Interface edits in a nanobody designed against a gammaproteobacterial response regulator

The target is a response regulator from Gammaproteobacteria, possibly a single domain of it, with the sequence: MRVLLVEDDPLLGEGVSHTLSREGMSSEWLKEGGNVVASLKHSSFDVLVLDLGLPDMDGIEVLNALRRQGHTLPVLILTARDDISDRVRGLDSGADDYLVKPFDIAELVARLRAWCDVTPVRSAVACRLDLSALIRQGAV

The starting binder is a nanobody (VHH) with the sequence: QVQLQESGGGLVQPGGSLRLSCAASGSISTFYLMGWYRQPPGKQREWVATINKGGRTSYADSVKGRFAISRDNAKNTVYLQMNDLKPEDTAVYYCNASERGRNSWGQGTQVTVSS

Modelled complex:
């Protein structure tokens, strides 16, 4: 599974990136919303983990922009508790989920893995925990 | 919208066991994730365990090796087997079910572990 992480908190972003790597996932970590669309054009991602409280723009604006450009990848929202009902329900996708801060990073991993188990065959193969390890071993 | 009802809570001594059940009013086969959360006295709700559609389980570090989550799709029920219970496991335990764009929560069941 290849994850695009958009989180400006350096401790949370580092902790999530490290945990994803240990769990056999790959990630790209962005600290600002402005680079998300460019990253989606340059690389394939299976999921987006998107913090709503970004320093440069509202994370909802990021989500709206990528949907307008035709990106349909699943999005998991990281949000403050007081944002959960209205902003998350306003999302215009059928695959979205959310976690309220503070959250256990292992819970985030469990939710991402659950998406791998229900995705199409191509994405499901890419999302298997050991796929990146198998590719690395094969390249050896 | 599915209704969730927890049961099986109670008072137990340290080292004891309980089994929680979460009965759903409809089919659970459509939820990509179901799980247990708990709210200790005076604290925020915290994640305990999840089970996905395919049966993959995940646990919080504080309960690994002591708790086991399982599901029975025929009975539309999710279970939490809690062994070697400790006073810090005292909480209201909530069932959660996730589908796209929607989370369902139960009313909670009290678990009290006291010497």
């Amino acid at each position: 599974m290849r994850v695009l992480l958009v989180e400006d908190d350096p401790l949370l972003g580092e902790g999530v990136s490290h945990t994803l790597s240990r769990e056999g996932m790959s990630s790209e970590w962005l600290k600002e919303g402005g680079n998300v669309v460019a990253s989606l054009k340059h690389s394939s991602f299976d999921v987006l983990v998107l913090d709503l409280g970004l320093p440069d723009m509202d994370g909802i604006e990021v989500l709206n922009a990528l949907r307008r450009q035709g990106h349909t990848l699943p999005v998991l929202i990281l949000t403050a508790r007081d944002d959960i009902s209205d902003r998350v329900r306003g999302l215009d996708s059928g695959a979205d989920d959310y976690l309220v801060k503070p959250f256990d990073i292992a819970e985030l991993v469990a939710r991402l893995r659950a998406w791998c188990d229900v995705t199409p065959v191509r994405s499901a193969v890419a999302c298997r925990l050991d796929l990146s390890a198998l590719i690395r071993q094969g390249a050896v | 919208q599915v209704q969730l009802q927890e049961s099986g809570g109670g008072l137990v001594q340290p080292g004891g066991s309980l089994r929680l059940s979460c009965a759903a009013s409809g089919s659970i086969s459509t939820f990509y994730l179901m799980g247990w959360y708990r709210q200790p006295p005076g604290k925020q709700r915290e994640w305990v365990a999840t089970i996905n559609k395919g049966g993959r389980t995940s646990y919080a570090d504080s309960v690994k090796g002591r708790f086991a989550i399982s599901r029975d799709n025929a009975k539309n029920t999710v279970y939490l087997q809690m062994n070697d219970l400790k006073p810090e496991d005292t909480a209201v335990y909530y069932c959660n079910a996730s589908e796209r764009g929607r989370n369902s929560w139960g009313q909670g069941t009290q678990v009290t572990v006291s010497s």

Residues are numbered sequentially along each chain, not by an antibody scheme. The site comprises a helical face of the target, from A106 to V118, and neighbouring strand and loop residues, including D96, D97 and Y98. The binder's CDR1 and CDR2 lie against the helix, CDR3 reaches the strand, and framework residues Y37 and W47 cover target E107. All structures and binding effects are computed rather than measured. Each mutant is built from and compared with the baseline, the best design up to that point.

When introduced into the starting binder, Y32F is predicted to impair binding. In CDR1, Y32 rests against target A114 and W115 and hydrogen-bonds to target D97. Phenylalanine keeps that packing and adds target V118, but lacks the hydroxyl needed for the bond. This suggests that a polar partner for D97 is worth more than the extra nonpolar contact.

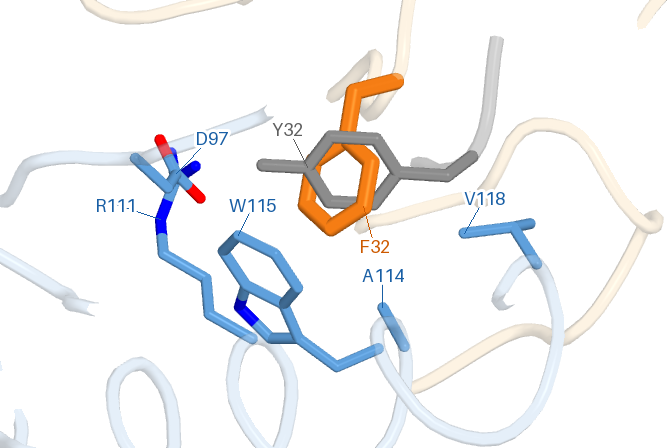
Y32F near target D97, A114, W115 and V118, with the old side chain in gray, the new one in orange and target residues in blue. In every panel, a dashed line is a polar contact in that particular model; the description keeps to bonds found in a majority of the models.

The S58V mutant's predicted binding falls far below the baseline. S58, in CDR2, only grazes target A110, and with valine the binder cannot be placed reliably. A side chain that branches next to the backbone may fit poorly here, but so slight a contact does not explain the size of the loss.

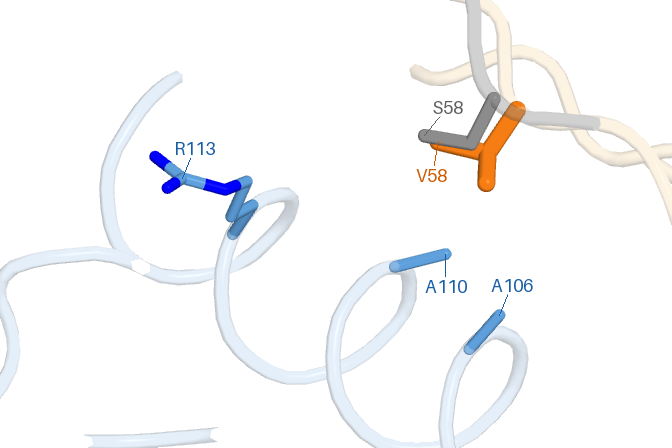
S58V beside target A106, A110 and R113.

In this model, R56G appears to leave the binder no better or worse at binding. R56, in CDR2, forms a salt bridge with target D117 but also lies against the like-charged target R113. Glycine makes no persistent contact, and binder K53 loses its packing on target V118. The lost attraction and relieved repulsion may roughly cancel, and the edit is not kept.

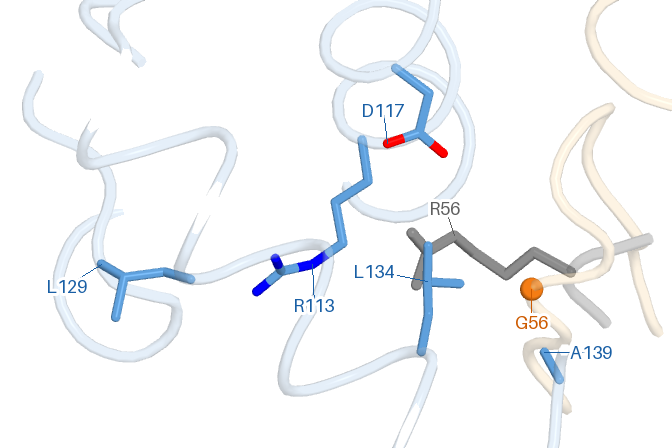
R56G near target R113 and D117.

For predicted binding, the combination of Y32W, T50G, R100Y and N103H is strongly detrimental. In the baseline, binder Y32 and N103 hydrogen-bond to target D97 and Y98, while binder T50 and R100 brush target A110 and D96. The mutant has no dependable binding orientation, and with all three CDRs changed, no single edit can be blamed.

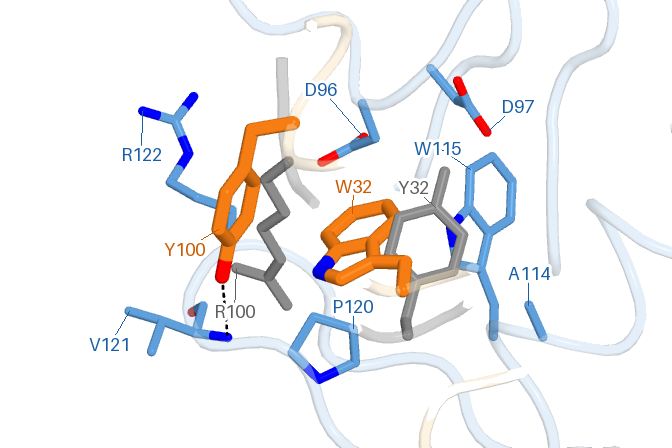
Y32W and R100Y with target D96, D97, A114 and W115.

Introducing Y32E weakens modelled binding. Glutamate only skims target A114 and V118, giving up both the tyrosine's ring packing and its hydrogen bond to target D97. It also brings a negative charge near that aspartate, which is probably unfavorable.

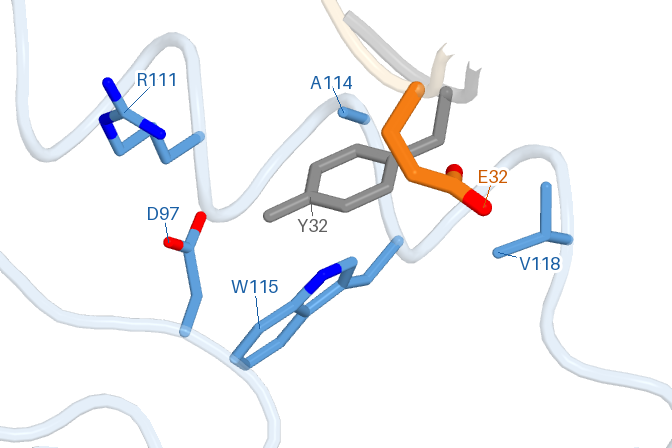
Y32E among target D97, A114, W115 and V118.

The T50K mutant greatly underperforms the baseline in computed binding. T50, in CDR2, makes marginal contact with target A110, and the lysine mutant yields no trustworthy complex. A long, positively charged side chain may lack room against this part of the helix, which also carries target R111.

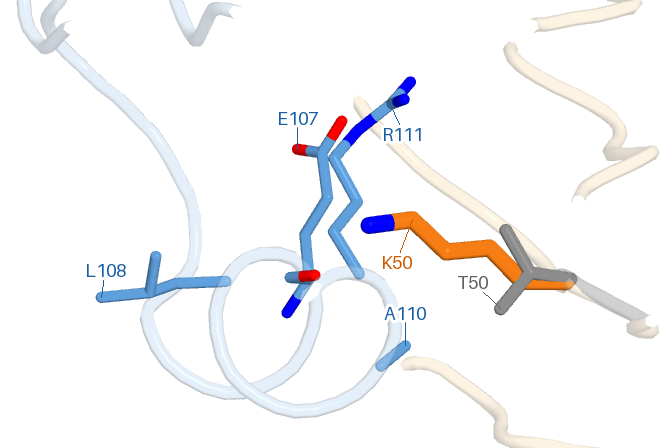
T50K laid onto the baseline pose, with target E107, A110 and R111.

In the model, S98T appears to leave binding about where it was. Serine and threonine at this CDR3 position both hydrogen-bond to target R111, so the added methyl group seems to be tolerated without benefit. Binder K53 loses its contact with target V118, at no evident cost.

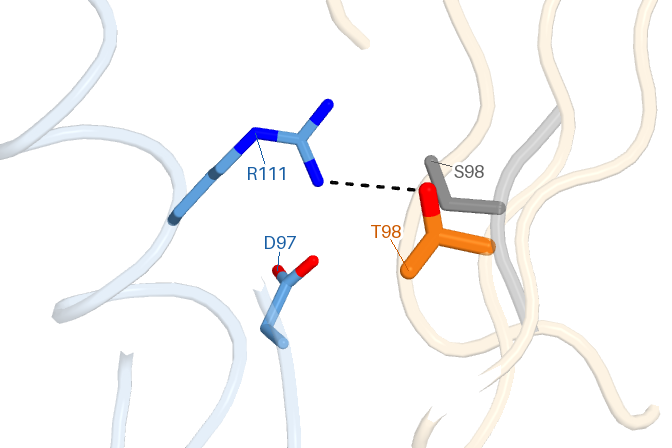
S98T beside target D97 and R111.

For binding to the target, G101A is predicted to be neutral. This CDR3 residue forms a backbone-to-backbone hydrogen bond with target D96, which needs no particular side-chain group and survives the change to alanine. The starting design remains the baseline.

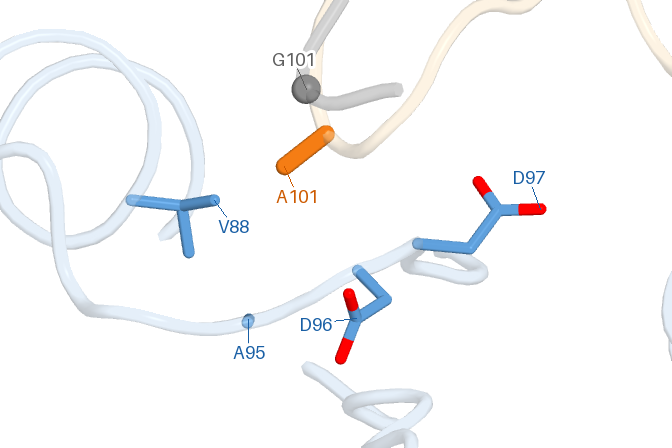
G101A near target A95, D96 and D97.

When placed in this binder, Y32V severely impairs predicted binding, and no reliable bound arrangement emerges. Valine is short and has no hydroxyl, so it probably cannot span target D97, A114 and W115 as tyrosine does. The contacts do not show why it fares worse than glutamate.

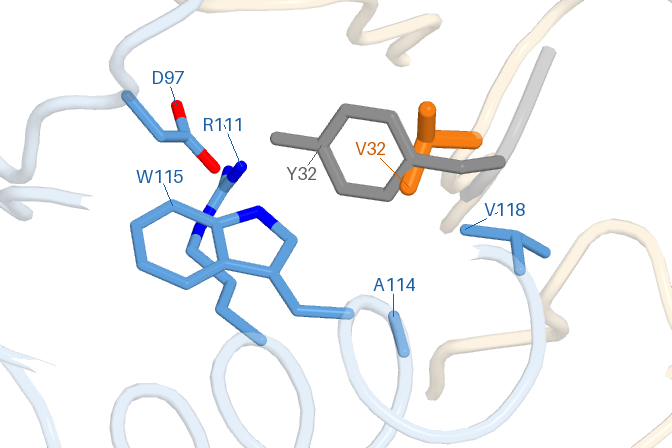
Y32V with target D97, A114 and W115.

The mutant carrying L33I, S58Y, R100N and G101Y is predicted to bind far less well than the baseline. Beforehand, L33 in CDR1 sits against target R111 and A114, binder G101 bonds to the backbone of target D96, and the other two positions touch the target only lightly. The mutant's placement is too uncertain to separate the effects of the four edits.

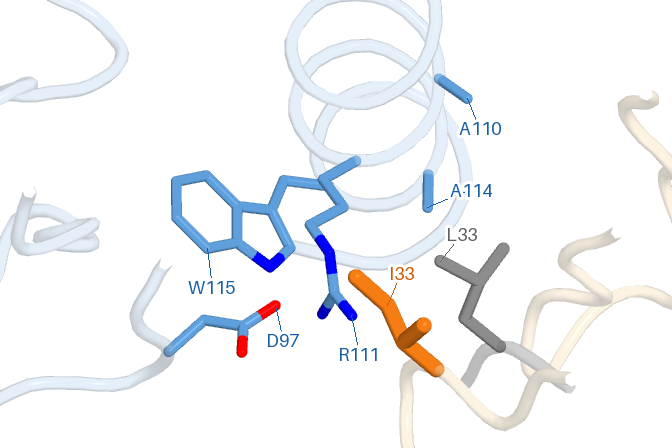
L33I near target D97, R111 and A114.

In this model, R56Y, S58G, R100Y and G101N together appear to leave the binder much worse at binding, with no well-defined complex. The set removes two binder arginines near target D117 and D96 and replaces a flexible CDR3 glycine. Altered charge or loop shape could be responsible, but neither is tested separately here.

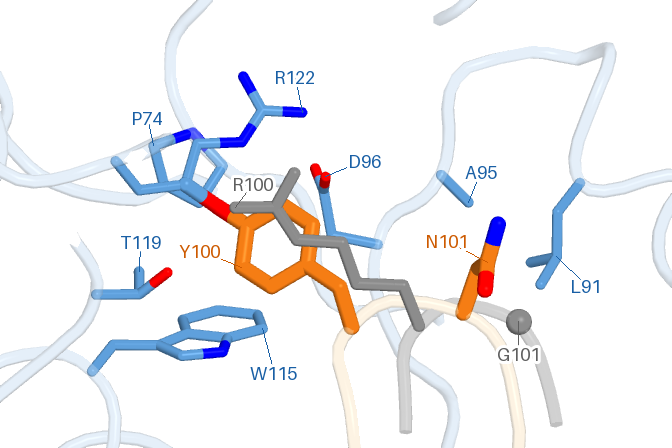
R100Y and G101N with target A95, D96 and W115.

For predicted binding, the combination of Y32L, L33Y, N52L and S98M is beneficial, and this mutant becomes the baseline. The binder shifts on the target. Its L32 keeps contact with target W115, while its Y33 hydrogen-bonds to target D97 and R111 and lies against both, as well as A114. Binder L52 gives up the asparagine's bond to target D117 and packs against target R113 and A114. Binder M98 trades a bond to target R111 for contact with target D97.

Elsewhere, binder T50 settles onto target A110, while binder K53, R56 and G101 lose their respective interactions with target V118, D117 and D96. Y33 plausibly takes over the polar role of Y32, freeing position 32 to be purely hydrophobic, although the gain can be credited only to the set.

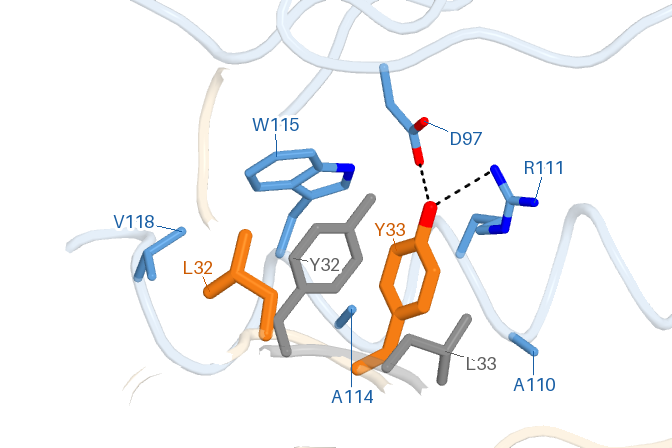
Y32L and L33Y among target D97, R111, A114 and W115.

When introduced into the new baseline, L32V, Y33T, N96D and R100V sharply reduce computed binding and leave the binder without a reliable position. Threonine is probably too short to replace the bonds from binder Y33 to target D97 and R111, and valine offers less reach than leucine toward target W115. In CDR3, N96 only grazes target R111 and R100 has no lasting contact, but editing both makes the loop more negative near an acidic patch. Any of these changes could contribute.

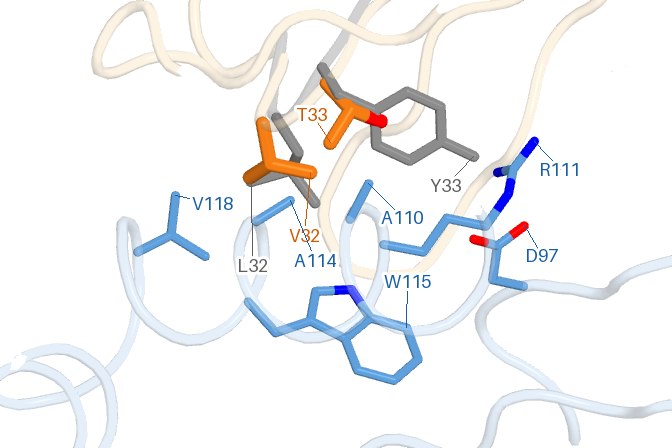
Y33T and L32V near target D97, R111, A114 and W115.

The Y33D mutant's modelled binding is far poorer than the baseline's, and no credible complex is obtained. Aspartate removes the ring that lies against target D97, R111 and A114, along with its hydroxyl, and may repel D97. This single edit supports a central role for binder Y33.

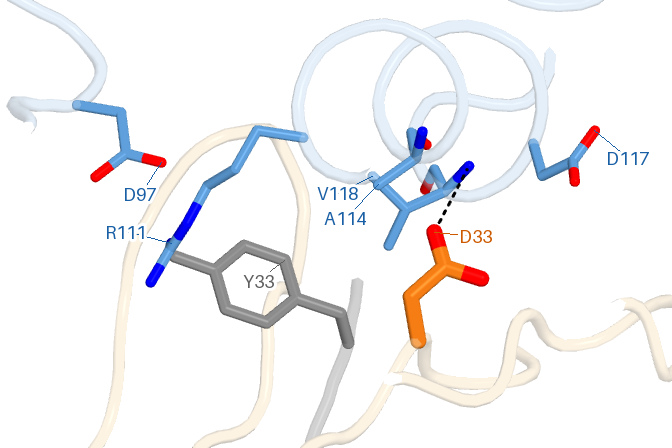
Y33D beside target D97, R111 and A114.

In the model, L32I, L52P, K53L and N103F appear to leave binding essentially unchanged, and they are not carried forward. Binder I32 contacts target A114 and V118 as well as W115, whereas binder P52 keeps target A114 but loses R113, as does binder R56. Position 53 stays peripheral, and binder F103 rests on target Y98 much as asparagine does. Small gains and losses may offset each other.

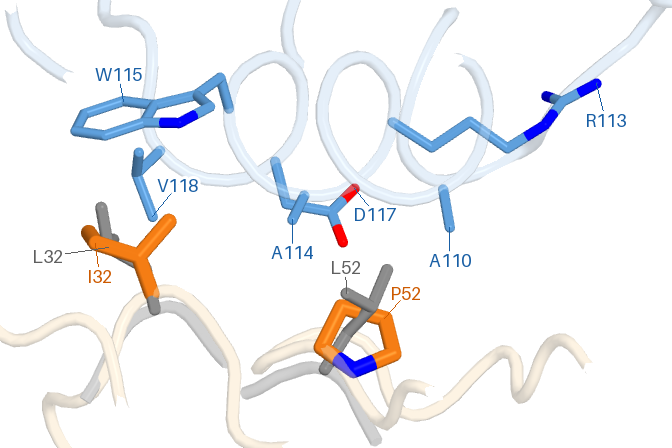
L32I and L52P with target R113, A114, W115 and V118.

For computed binding, R56W is neutral. Tryptophan removes the positive charge next to target R113, keeps the packing there and also reaches target A110. These apparently favorable changes bring no clear gain, which agrees with the glycine result in suggesting that binder position 56 contributes little overall. The baseline keeps R56.

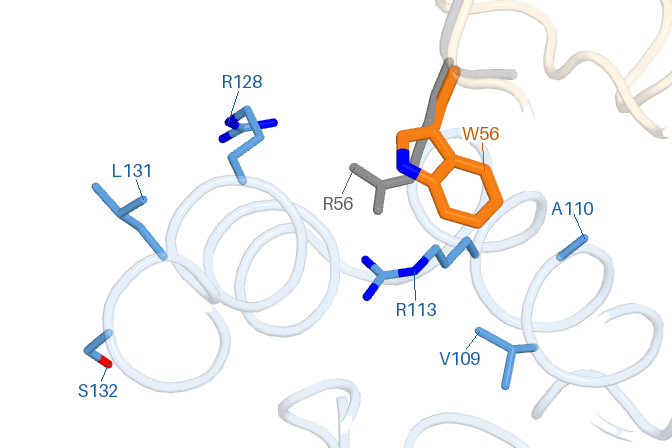
R56W near target V109, A110 and R113.

Introduced alone, S58Y improves predicted binding and is kept. Where serine scarcely reaches target A110, tyrosine lies against both A110 and R113, and binder R56 no longer packs against the latter. A flat ring probably suits the surface formed by a small alanine and the aliphatic part of an arginine. The same edit appears in an earlier, much poorer combination, so its companions or the different baseline presumably account for that result.

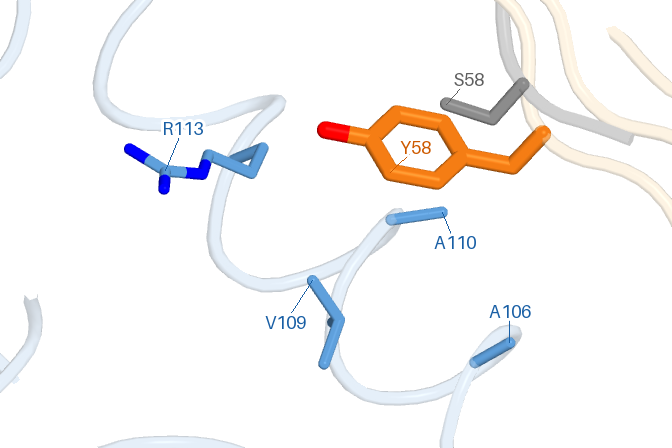
S58Y beside target A106, V109, A110 and R113.

The N103H mutant outperforms the baseline in predicted binding and is carried forward. At this stage, N103 in CDR3 makes only glancing contact with target D97 and Y98. Histidine hydrogen-bonds to D97 and packs against Y98, and the backbone bond between binder G101 and target D96 returns. A ring that can also donate a hydrogen bond seems well matched to adjacent acidic and aromatic residues. This edit, too, is part of an earlier unfavorable set, which shows how little a combination reveals about each member.

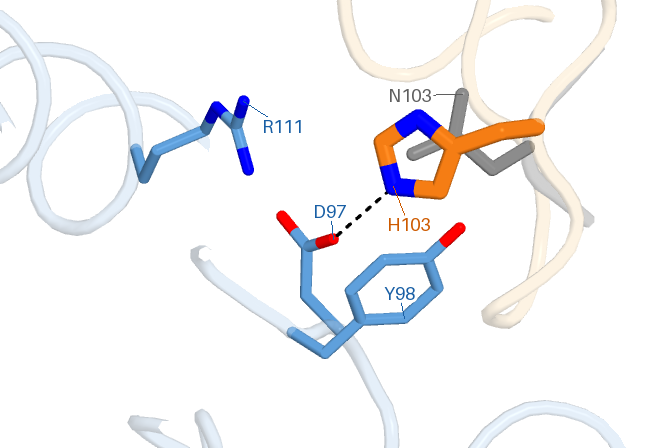
N103H with target D97, Y98 and R111.

The best design overall carries Y32L, L33Y, N52L, S58Y, S98M and N103H. It has a confidently modelled interface and is predicted to bind far better than the starting nanobody. Its sequence is: QVQLQESGGGLVQPGGSLRLSCAASGSISTFLYMGWYRQPPGKQREWVATILKGGRTYYADSVKGRFAISRDNAKNTVYLQMNDLKPEDTAVYYCNAMERGRHSWGQGTQVTVSS

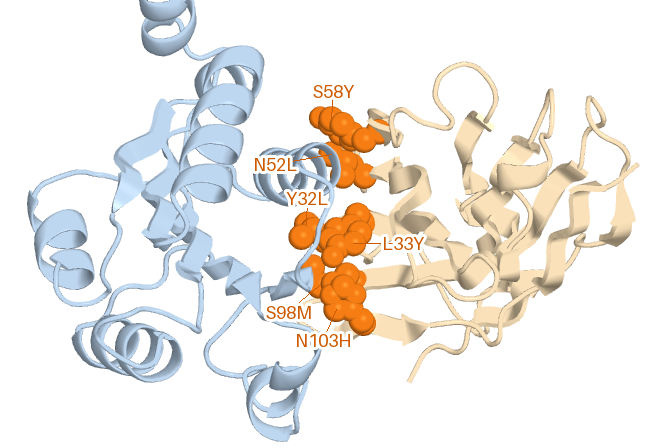
The final complex, with the target in pale blue, the binder in pale orange and the side chains that differ from the start as orange spheres.

The predictions favor a binder that offers hydrogen bonds to target D97 and R111 and nonpolar cover for the helix around target A110, R113 and A114. The polar role is met by tyrosine at binder position 33 and histidine at 103, with M98 packed alongside and the backbone of a small residue at 101 bonded to target D96. The helix is covered by an aromatic ring at binder position 58, a compact threonine at 50, and aliphatic side chains at 52 and, once Y33 is present, at 32. Framework Y37 and W47, never edited here, maintain the contacts around target E107. Binder position 56 accepts very different side chains with little effect. The predictions argue against leaving target D97 without a hydrogen-bonding partner in CDR1, and against giving the binder an acidic residue at 32 or 33, lysine at 50, or valine at 32 or 58.